The starting design was an antibody Fv that sat against two helices of a bacterial type II toxin-antitoxin system ParD family antitoxin, and against the loop between them. All structures here were predicted, and binding outcomes were computed from their interfaces rather than measured.

Target: MPANPATVRVDASLVQDLLVRRDELVRAITAGMASGEWDQVMGPFDGLLGAIKRLEESVSVPGRQAS

Starting design: VH: EVQLVQSGAEVKKPGSSVKVSCKASGGSSGIKVASWVRQAPGQGLEWMGVIILIVGDTDYAQKFQGRVTITADESTSTAYMELSSLRSEDTAVYYCARLVFSSSGGGVIYWGQGTLVTVSS VL: NFMLTQPHSVSESPGKTVTISCTRSSGKINSHSVQWYQQRPGSAPTTVIYRGSKRPSGVPDRFSGSIDSSSNSASLTISGLKTEDEADYYCQSYDSDGKGTVFGGGTKLTVL

Modelled complex:
């Protein structure tokens, strides 16, 4: 259990997924800047937002979930 | 038509630091990339670094690595550039340049009005 | 790591056409986005061409951009020159990683 009551436990696989999707978005934006082709950026952007939402939901407890 | 407004001119002593801000006035839902570019008197444009606002990912020109820090606040659409250990050769106009894009297009770079930083003893 | 080389200055009369070149020292010019900026004295730069040949809204169609793969260069062409076109012009492109930015040295256009 955490030694600091302000800490929460998170599923490591959701954190890893978030980091993967962040990296995918950075690569997509970098390619768009180089090539000028932006149509491939919105998929990774939506993917990152989804990963953020899943992580937020995973740290909620009964009675604290606002979403 | 994004308008970028930068913080006001500054006079600094050698060895100090300066932090310049750049805020976008139109709230776009697009993805935003901000670059910082400077121009010494009578000289050309010199790239300093870039940030992807939503994720905070940065890259810096080698010349400025270790002296420049670029940060952002996505919620206020504001980018910041801090340059430390100032020397007289850092006297320049500092510009922010913003690339905004979405699935409907974009890719045009908009420029702030510039911020004159004078480094003198 | 690469350079973009522009002529130092060009001049031409009102109503005529001028072309400003921008040559990439390494890597292929057509593999990376190329921008052109106009900077009038005392003013911030403004974009006149992006992605090699596209004009932002509000830029007159007498401004055009092109890419020549054989000379590994980009060009800005301004037809129907006006005295208001007198400015410094910079090309800009990206390194192979896409985030590194390089400006050309700039070209002073004089309209006589």
């Amino acid at each position: 259990m955490p030694a600091n009551p302000a800490t929460v436990r998170v599923d490591a696989s959701l954190v890893q997924d978030l980091l993967v999707r962040r990296d995918e978005l950075v690569r997509a934006i970098t390619a768009g800047m180089a090539s000028g082709e932006w149509d491939q950026v919105m998929g990774p952007f939506d993917g990152l937002l989804g990963a953020i939402k899943r992580l937020e939901e995973s740290v909620s407890v009964p009675g604290r979930q606002a979403s | 038509e994004v308008q970028l407004v930068q913080s006001g001119a500054e006079v600094k002593k050698p060895g100090s630091s300066v932090k310049v801000s750049c805020k976008a006035s139109g709230g776009s839902s697009g993805i935003k990339v901000a670059s910082w570019v400077r121009q010494a008197p009578g000289q050309g444009l010199e790239w300093m670094g870039v940030i992807i606002l939503i994720v905070g990912d940065t890259d810096y020109a080698q010349k400025f690595q270790g002296r420049v820090t670029i940060t952002a606040d996505e919620s206020t659409s504001t980018a910041y550039m801090e340059l430390s250990s100032l020397r007289s050769e850092d006297t320049a106009v500092y510009y922010c340049a913003r690339l905004v894009f979405s699935s409907s297009g974009g890719g045009v770079i908009y420029w702030g009005q510039g911020t004159l930083v004078t480094v003198s003893s | 790591n690469f350079m973009l080389t522009q002529p130092h200055s060009v001049s031409e009369s009102p109503g005529k056409t001028v072309t400003i070149s921008c040559t990439r020292s390494s890597g292929k010019i057509n593999s990376h986005s190329v921008q052109w900026y106009q900077q009038r004295p005392g003013s911030a730069p403004t974009t006149v061409i992006y992605r090699g040949s596209k004009r932002p809204s509000g830029v007159p169609d007498r401004f055009s951009g092109s890419i020549d793969s054989s000379s590994n260069s980009a060009s800005l062409t301004i037809s129907g020159l006006k005295t208001e076109d007198e400015a410094d012009y910079y090309c800009q492109s990206y390194d192979s990683d896409g985030k590194g930015t390089v400006f050309g040295g700039g070209t002073k256009l004089t309209v006589l």

Binder residues are marked heavy or light and numbered sequentially along each chain. Heavy Ile31, Val33, Ile52, Ile54, Leu99 and Phe101 covered a nonpolar surface made of target Val26, Ile29, Met33, Trp38, Val41 and Phe45. At one edge, heavy Val55 and Asp57 met target Arg22 and Val26, respectively. Light Tyr94 and Lys99 leaned on target Met33, while light Ser33 hydrogen-bonded to target Ala34 and light Arg51 formed a salt bridge with target Glu37. Each round was made from, and compared with, the best design so far, called the parent.

## Round 1: heavy 52, light 33

The binder was changed by heavy p.Ile52Met + light p.Ser33Leu, and predicted binding was impaired. Heavy Ile52 had packed against target Val26 and Ile29, and light Ser33 had shared a backbone hydrogen bond with target Ala34. The variant could not be placed reliably, so neither the flexible methionine nor the bulkier leucine could be singled out.

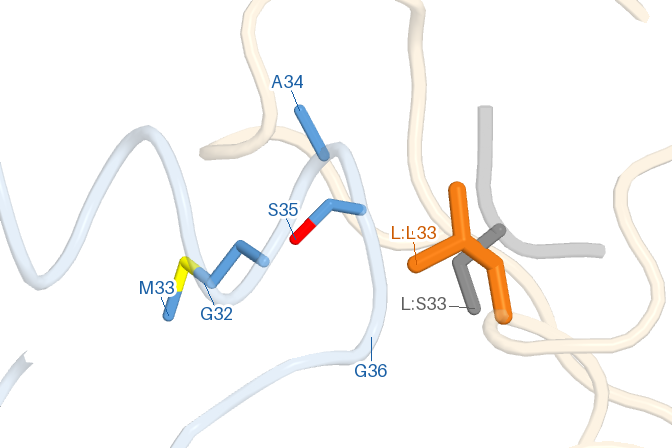
Light p.Ser33Leu is shown by target Met33, Ala34 and Ser35, with the old side chain gray, the new one orange and target residues blue. In every panel, a dashed line is a polar contact in that particular model; the discussion ignores those that don't recur across predictions.

## Round 2: heavy 101

The computed effect of heavy p.Phe101Val on binding was favorable, and the variant became the parent. Phenylalanine in this CDR-H3 position had touched target Ile29, Trp38 and Val41, whereas valine kept only Trp38. The shorter reach did not itself explain the gain, though a compact, branched side chain may have been easier to accommodate than a rigid ring.

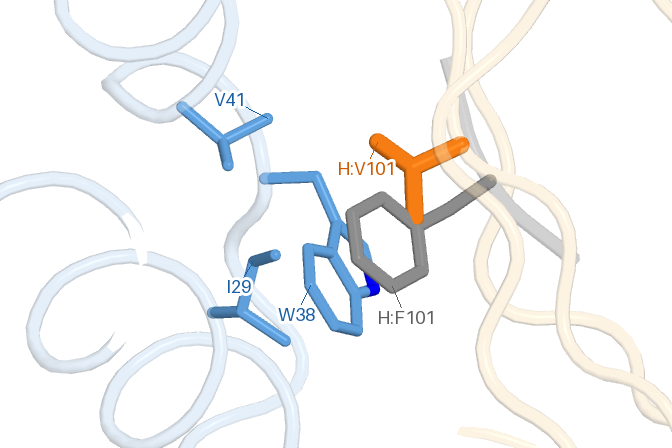
Heavy p.Phe101Val is shown with target Ile29, Trp38 and Val41.

## Round 3: heavy 106, light 94

According to the prediction, heavy p.Gly106Ile + light p.Tyr94Ile made the binder worse at holding the target. Heavy Gly106 had grazed target Trp38, and light Tyr94 had rested on target Met33. No dependable arrangement emerged for the variant. Aromatic rings pair well with methionine, so removing the tyrosine was one possible cost, and crowding at the former glycine another.

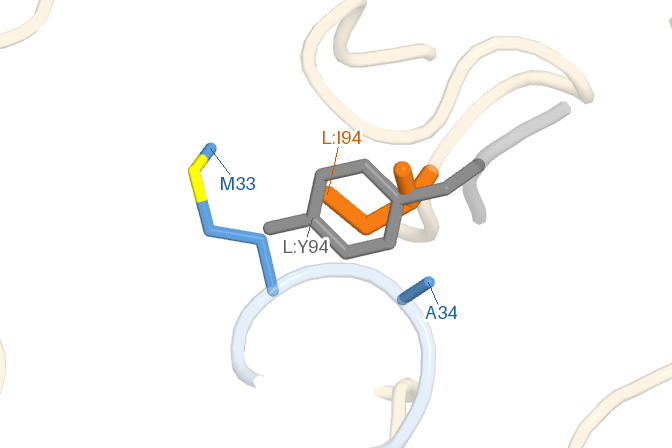
Light p.Tyr94Ile appears beside target Met33 and Ala34.

## Round 4: heavy 33, light 30

Heavy p.Val33Ile + light p.Asn30Lys enhanced predicted binding, and both substitutions were carried forward. In CDR-H1, valine had only brushed target Ile29 and Met33; isoleucine, one carbon larger, packed against both and against Trp38. Light position 30 made no steady contact before or after, which suggested that fuller nonpolar packing was the main contribution.

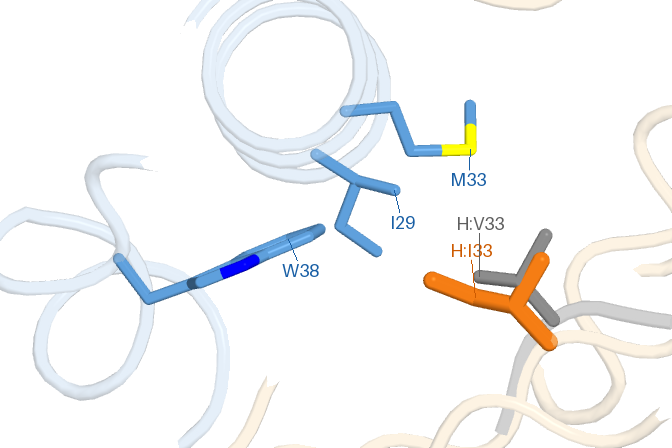
Heavy p.Val33Ile is drawn among target Ile29, Met33 and Trp38.

## Round 5: heavy 33 and 99

For heavy p.Ile33Asp + heavy p.Leu99Val, the modelled effect on binding was strongly unfavorable. Both original residues had met target Trp38, with the isoleucine also covering Ile29 and Met33. The variant's placement was uncertain, but a carboxylate would be costly to bury on this surface, and valine offers less reach than leucine.

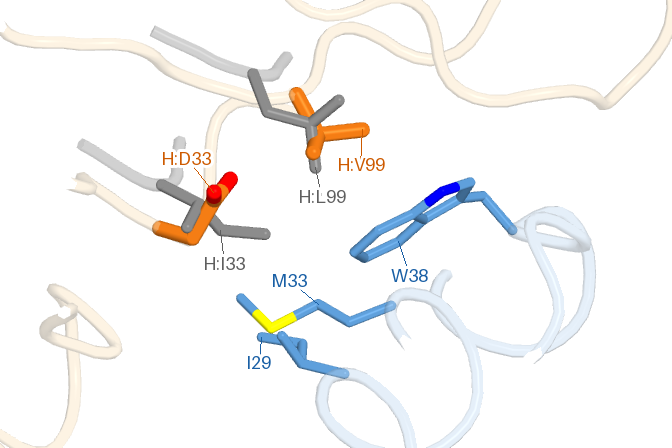
Heavy p.Ile33Asp + heavy p.Leu99Val are shown with target Ile29, Met33 and Trp38.

## Round 6: heavy 102

In the prediction, heavy p.Ser102Gly left the binder about as good at holding the target, and the parent was kept. Serine and glycine alike only skimmed target Met42, so the hydroxyl appeared dispensable. Elsewhere, heavy Ile54 lost its contact with target Leu48 without an evident penalty.

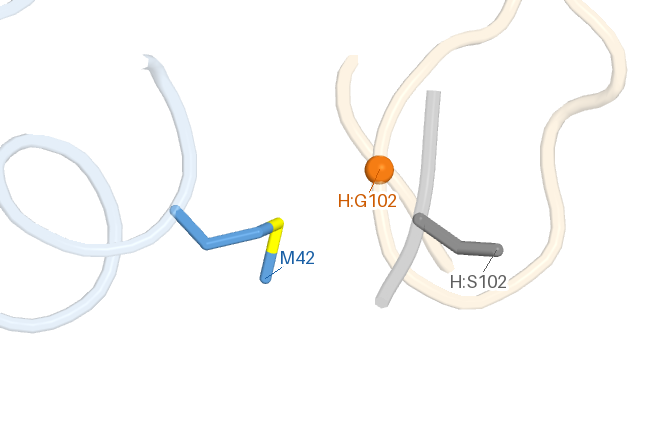
Heavy p.Ser102Gly appears near target Met42.

## Round 7: heavy 55, light 99

The binder received heavy p.Val55Tyr + light p.Lys99Leu, and a large impairment of predicted binding followed. Heavy Val55 had lain against target Arg22, and light Lys99 against target Met33. The new contacts could not be assigned with confidence. Tyrosine may have been too bulky, or leucine a poor replacement for lysine's long, flexible chain.

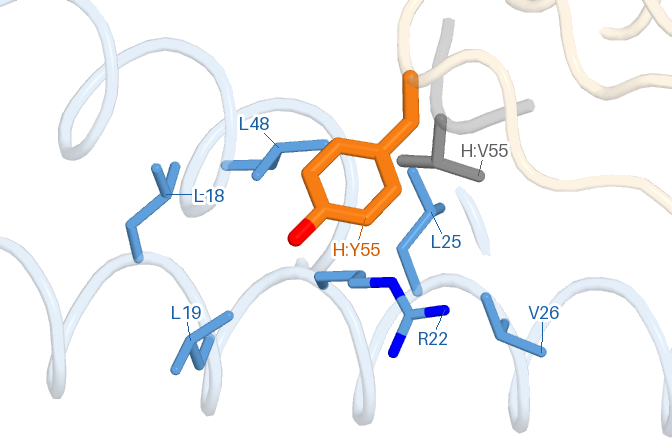
Heavy p.Val55Tyr is shown with nearby target residues, including Arg22, Leu25 and Val26.

## Round 8: heavy 55, light 94

Heavy p.Val55Asp + light p.Tyr94Leu had a strongly unfavorable computed effect on binding. The replaced residues had packed against target Arg22 and Met33, respectively, and the variant found no convincing position. Aspartate could in principle pair with arginine, but any such attraction apparently failed to offset the combined loss of valine and the aromatic ring.

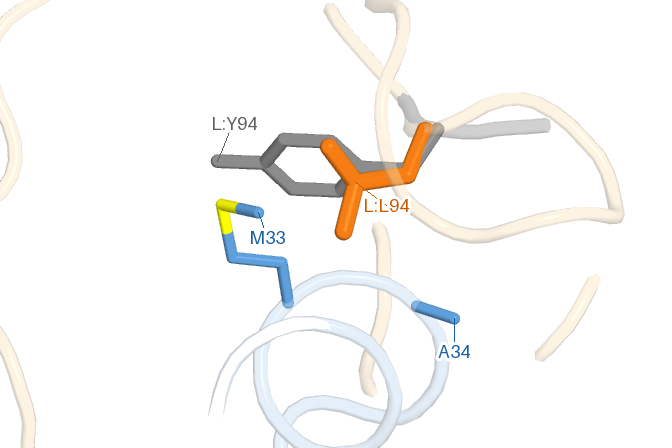
Light p.Tyr94Leu is laid onto the parent's pose beside target Met33 and Ala34.

## Round 9: heavy 52, light 98

Heavy p.Ile52Tyr + light p.Gly98Trp was predicted to make the binder far worse at holding the target. Heavy Ile52 had covered target Val26 and Ile29, while light Gly98 lay just within reach of target Thr30, Met33 and Ala34. Large rings so close to this helix may have obstructed it, although the modelled complex was too uncertain to show that.

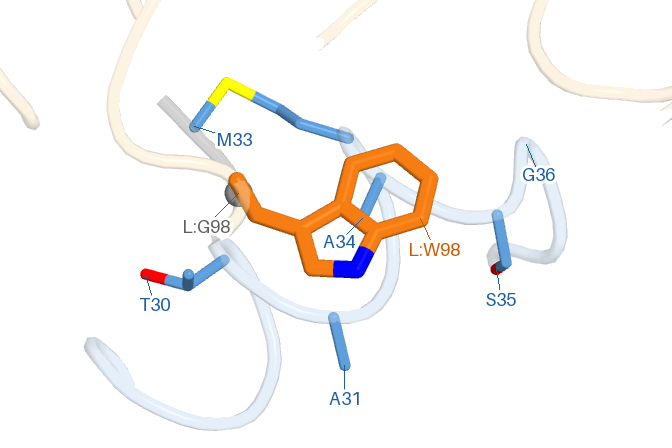
Light p.Gly98Trp is overlaid on the parent's pose near target Thr30, Met33 and Ala34.

## Round 10: light 33

The change light p.Ser33Arg had essentially no net effect on predicted binding and was not retained. Like serine, arginine hydrogen-bonded to the backbone of target Ala34, and it also packed against that residue. Light His32 lost its own contact with target Ala34, while heavy Val101 gained target Val41, suggesting a roughly even exchange.

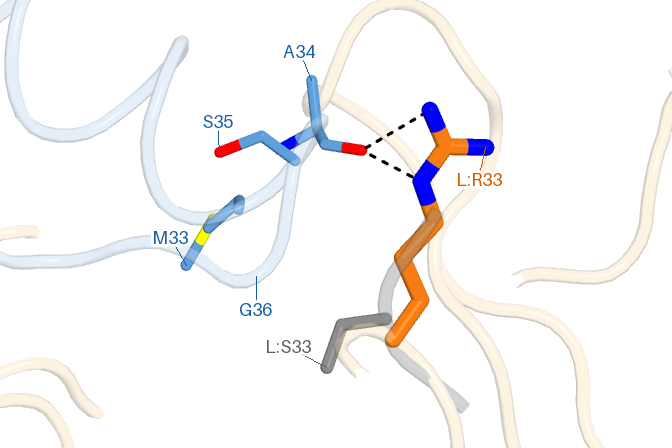
Light p.Ser33Arg is drawn alongside target Met33 through Gly36.

## Round 11: heavy 101, light 33

The modelled effect of heavy p.Val101Ile + light p.Ser33Gly on binding was favorable, and this variant became the parent. Heavy Ile101 kept target Trp38 and extended to Val41, adding reach without an aromatic ring. Light Gly33 gave up the backbone hydrogen bond to target Ala34.

Its neighbor, light His32, shifted from target Ala34 to pack against Gly36 and hydrogen-bond to Glu37. Heavy Asp57 gained a salt bridge with target Arg22, while heavy Ile33 lost target Trp38. The benefit may therefore have been spread across the interface, and could not be assigned to either substitution alone.

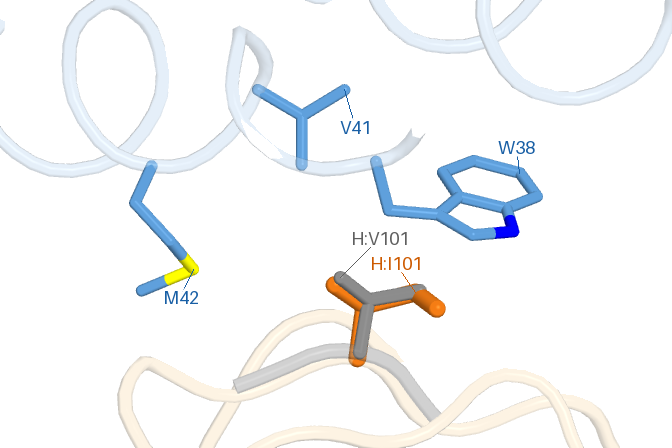
Heavy p.Val101Ile is shown with target Trp38, Val41 and Met42.

## Round 12: heavy 101 and 103

According to the prediction, heavy p.Ile101Asn + heavy p.Ser103Phe weakened the binder's hold. Asparagine retained target Trp38 but not Val41, while phenylalanine covered target Val41, Met42 and Phe45, where serine had merely grazed Met42. Heavy Ile33 regained target Trp38, and heavy Ile54 lost target Leu48. A polar amide on the nonpolar patch may have cost more than the added packing returned.

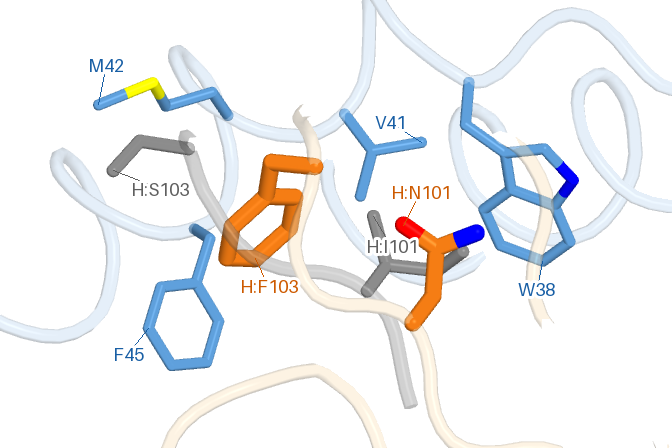
Heavy p.Ile101Asn + heavy p.Ser103Phe appear with target Trp38, Val41, Met42 and Phe45.

## Round 13: light 32 and 33

The binder was changed by light p.His32Lys + light p.Gly33Ser, with about the same predicted binding, so the parent stayed. Lysine packed against target Gly36 and Glu37 as histidine had, replacing the hydrogen bond to Glu37 with a salt bridge. Serine added only glancing contacts from target Met33 to Gly36. The glutamate seemed to accept either polar partner.

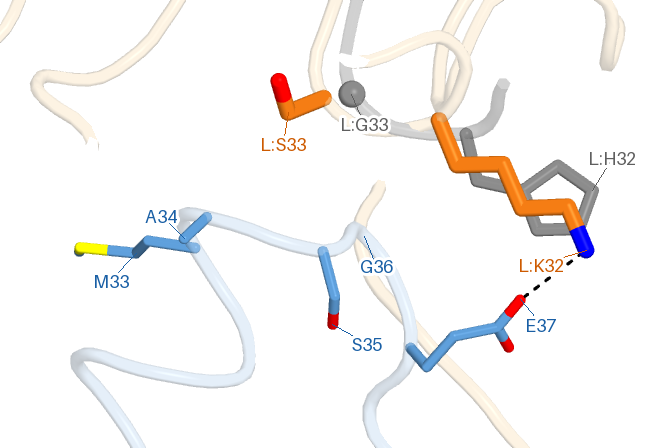
Light p.His32Lys + light p.Gly33Ser are drawn beside target Met33 through Glu37.

## Round 14: heavy 33 and 57

For heavy p.Ile33Val + heavy p.Asp57Glu, the computed effect on binding was unfavorable. Glutamate preserved aspartate's salt bridge to target Arg22 and its packing against Val26. Valine, however, lost target Ile29 and scarcely reached Met33, and heavy Ile52 came away from target Val26. Together with round 4, this pointed to a preference for isoleucine at heavy 33, though neither round isolated it.

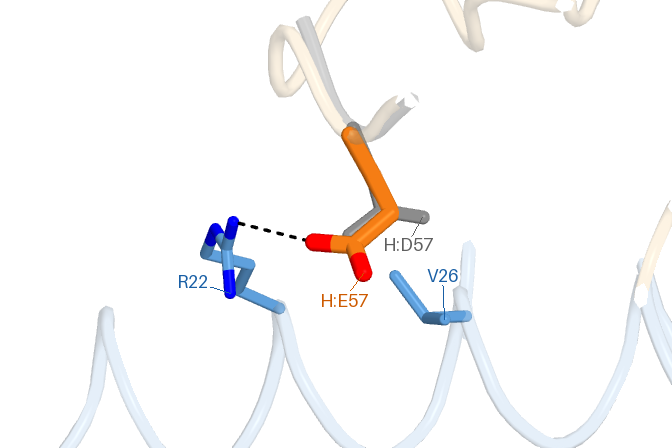
Heavy p.Asp57Glu is shown with target Arg22 and Val26.

## Round 15: heavy 52 and 107

In the model, heavy p.Ile52Leu + heavy p.Gly107Val made the binder worse at holding the target. Leucine retained isoleucine's contacts with target Val26 and Ile29, and valine reached target Trp38 where glycine had made no steady contact. Yet heavy Ile101 lost target Val41, perhaps because the added side chain displaced CDR-H3.

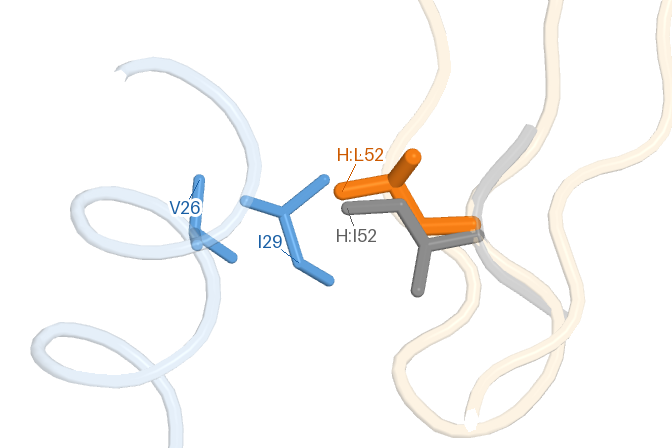
Heavy p.Ile52Leu appears beside target Val26 and Ile29.

## Round 16: heavy 107, light 94

Heavy p.Gly107Asn + light p.Tyr94Arg impaired predicted binding. Asparagine made a new contact with target Trp38, and arginine lay against target Met33 as tyrosine had. However, light Lys99 lost target Met33 and heavy Ile52 lost target Val26. Polar and charged groups may have suited these nonpolar partners poorly despite reaching them.

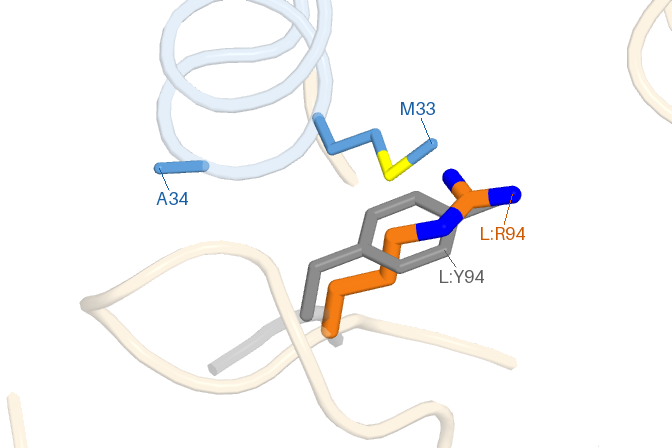
Light p.Tyr94Arg is drawn with target Met33 and Ala34.

## Round 17: heavy 53, light 33

The predicted effect of heavy p.Leu53Pro + light p.Gly33Ser on binding was strongly unfavorable. Neither residue at heavy 53 steadily touched the target, and the serine only brushed target Ala34 through Gly36. Heavy Ile31 lost target Val41, heavy Ile52 lost target Val26, and light His32 traded target Gly36 for Ala34. Since the same serine was tolerated in round 13, distortion of the CDR-H2 backbone by proline was the likelier cause.

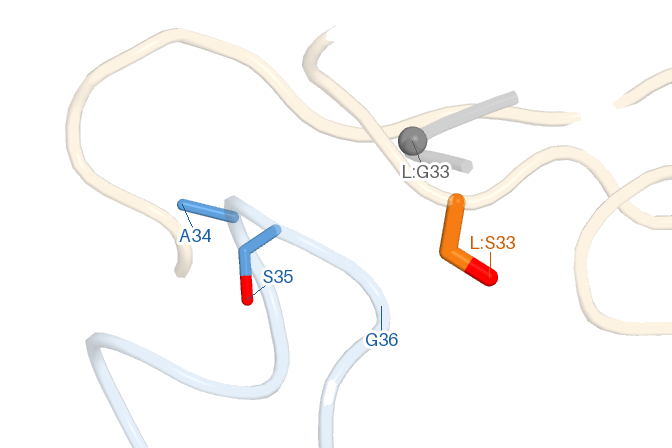
Light p.Gly33Ser is shown near target Ala34, Ser35 and Gly36.

## Round 18: heavy 31, light 98

According to the prediction, heavy p.Ile31Tyr + light p.Gly98Ser made the binder far worse at holding the target. Tyrosine kept target Phe45 but exchanged Val41 for Met42, while serine, like glycine, only skimmed target Thr30. The ring may have fitted less well, but these modest contact changes did not explain the size of the decline.

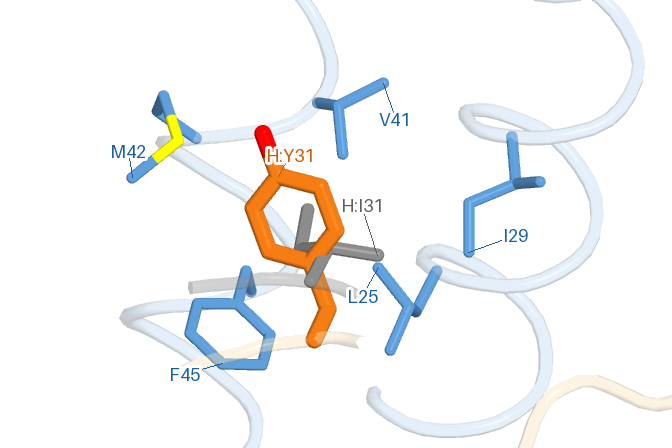
Heavy p.Ile31Tyr appears among target residues including Val41, Met42 and Phe45.

## The resulting design

The best design overall came from round 11. It carried heavy p.Val33Ile + heavy p.Phe101Ile + light p.Asn30Lys + light p.Ser33Gly and ranked far above the start in predicted binding, with a moderately confident interface.

Final design: VH: EVQLVQSGAEVKKPGSSVKVSCKASGGSSGIKIASWVRQAPGQGLEWMGVIILIVGDTDYAQKFQGRVTITADESTSTAYMELSSLRSEDTAVYYCARLVISSSGGGVIYWGQGTLVTVSS VL: NFMLTQPHSVSESPGKTVTISCTRSSGKIKSHGVQWYQQRPGSAPTTVIYRGSKRPSGVPDRFSGSIDSSSNSASLTISGLKTEDEADYYCQSYDSDGKGTVFGGGTKLTVL

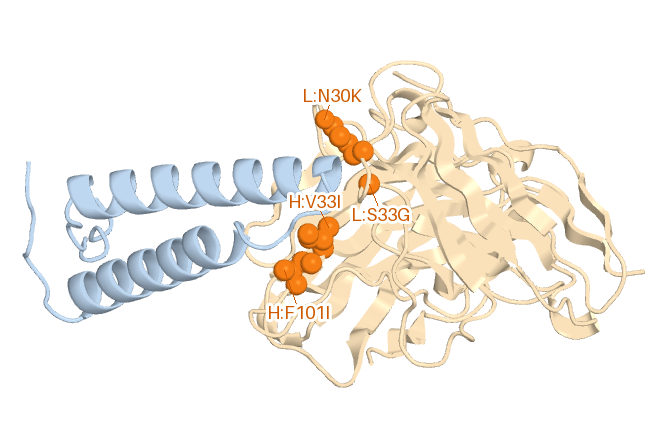
The whole final complex is shown with the target pale blue, the binder pale orange and side chains that differ from the start as orange spheres.

The predictions favored branched aliphatic side chains against the target's nonpolar surface: isoleucine at heavy 31 for target Val41 and Phe45, at heavy 33 for target Ile29 and Met33, at heavy 52 for target Val26 and Ile29, and at heavy 101 for target Trp38 and Val41. Heavy Ile54, Val55 and Leu99 extended this packing, with light Tyr94 and Lys99 on target Met33. At the edges, the favored design offered complementary polar groups: heavy Asp57 for target Arg22, and light Arg51 and His32 for target Glu37, with lysine an apparent alternative to that histidine.

Variants were disfavored when they put aromatic rings at heavy 31, 52, 55 or 101, polar residues at heavy 33 or 101, or proline at heavy 53. So were those replacing light Tyr94 or the glycines at heavy 106, heavy 107 and light 98. Most of these cautions rested on paired substitutions, but together they suggested that the predictions favored closely fitting side chains over added bulk.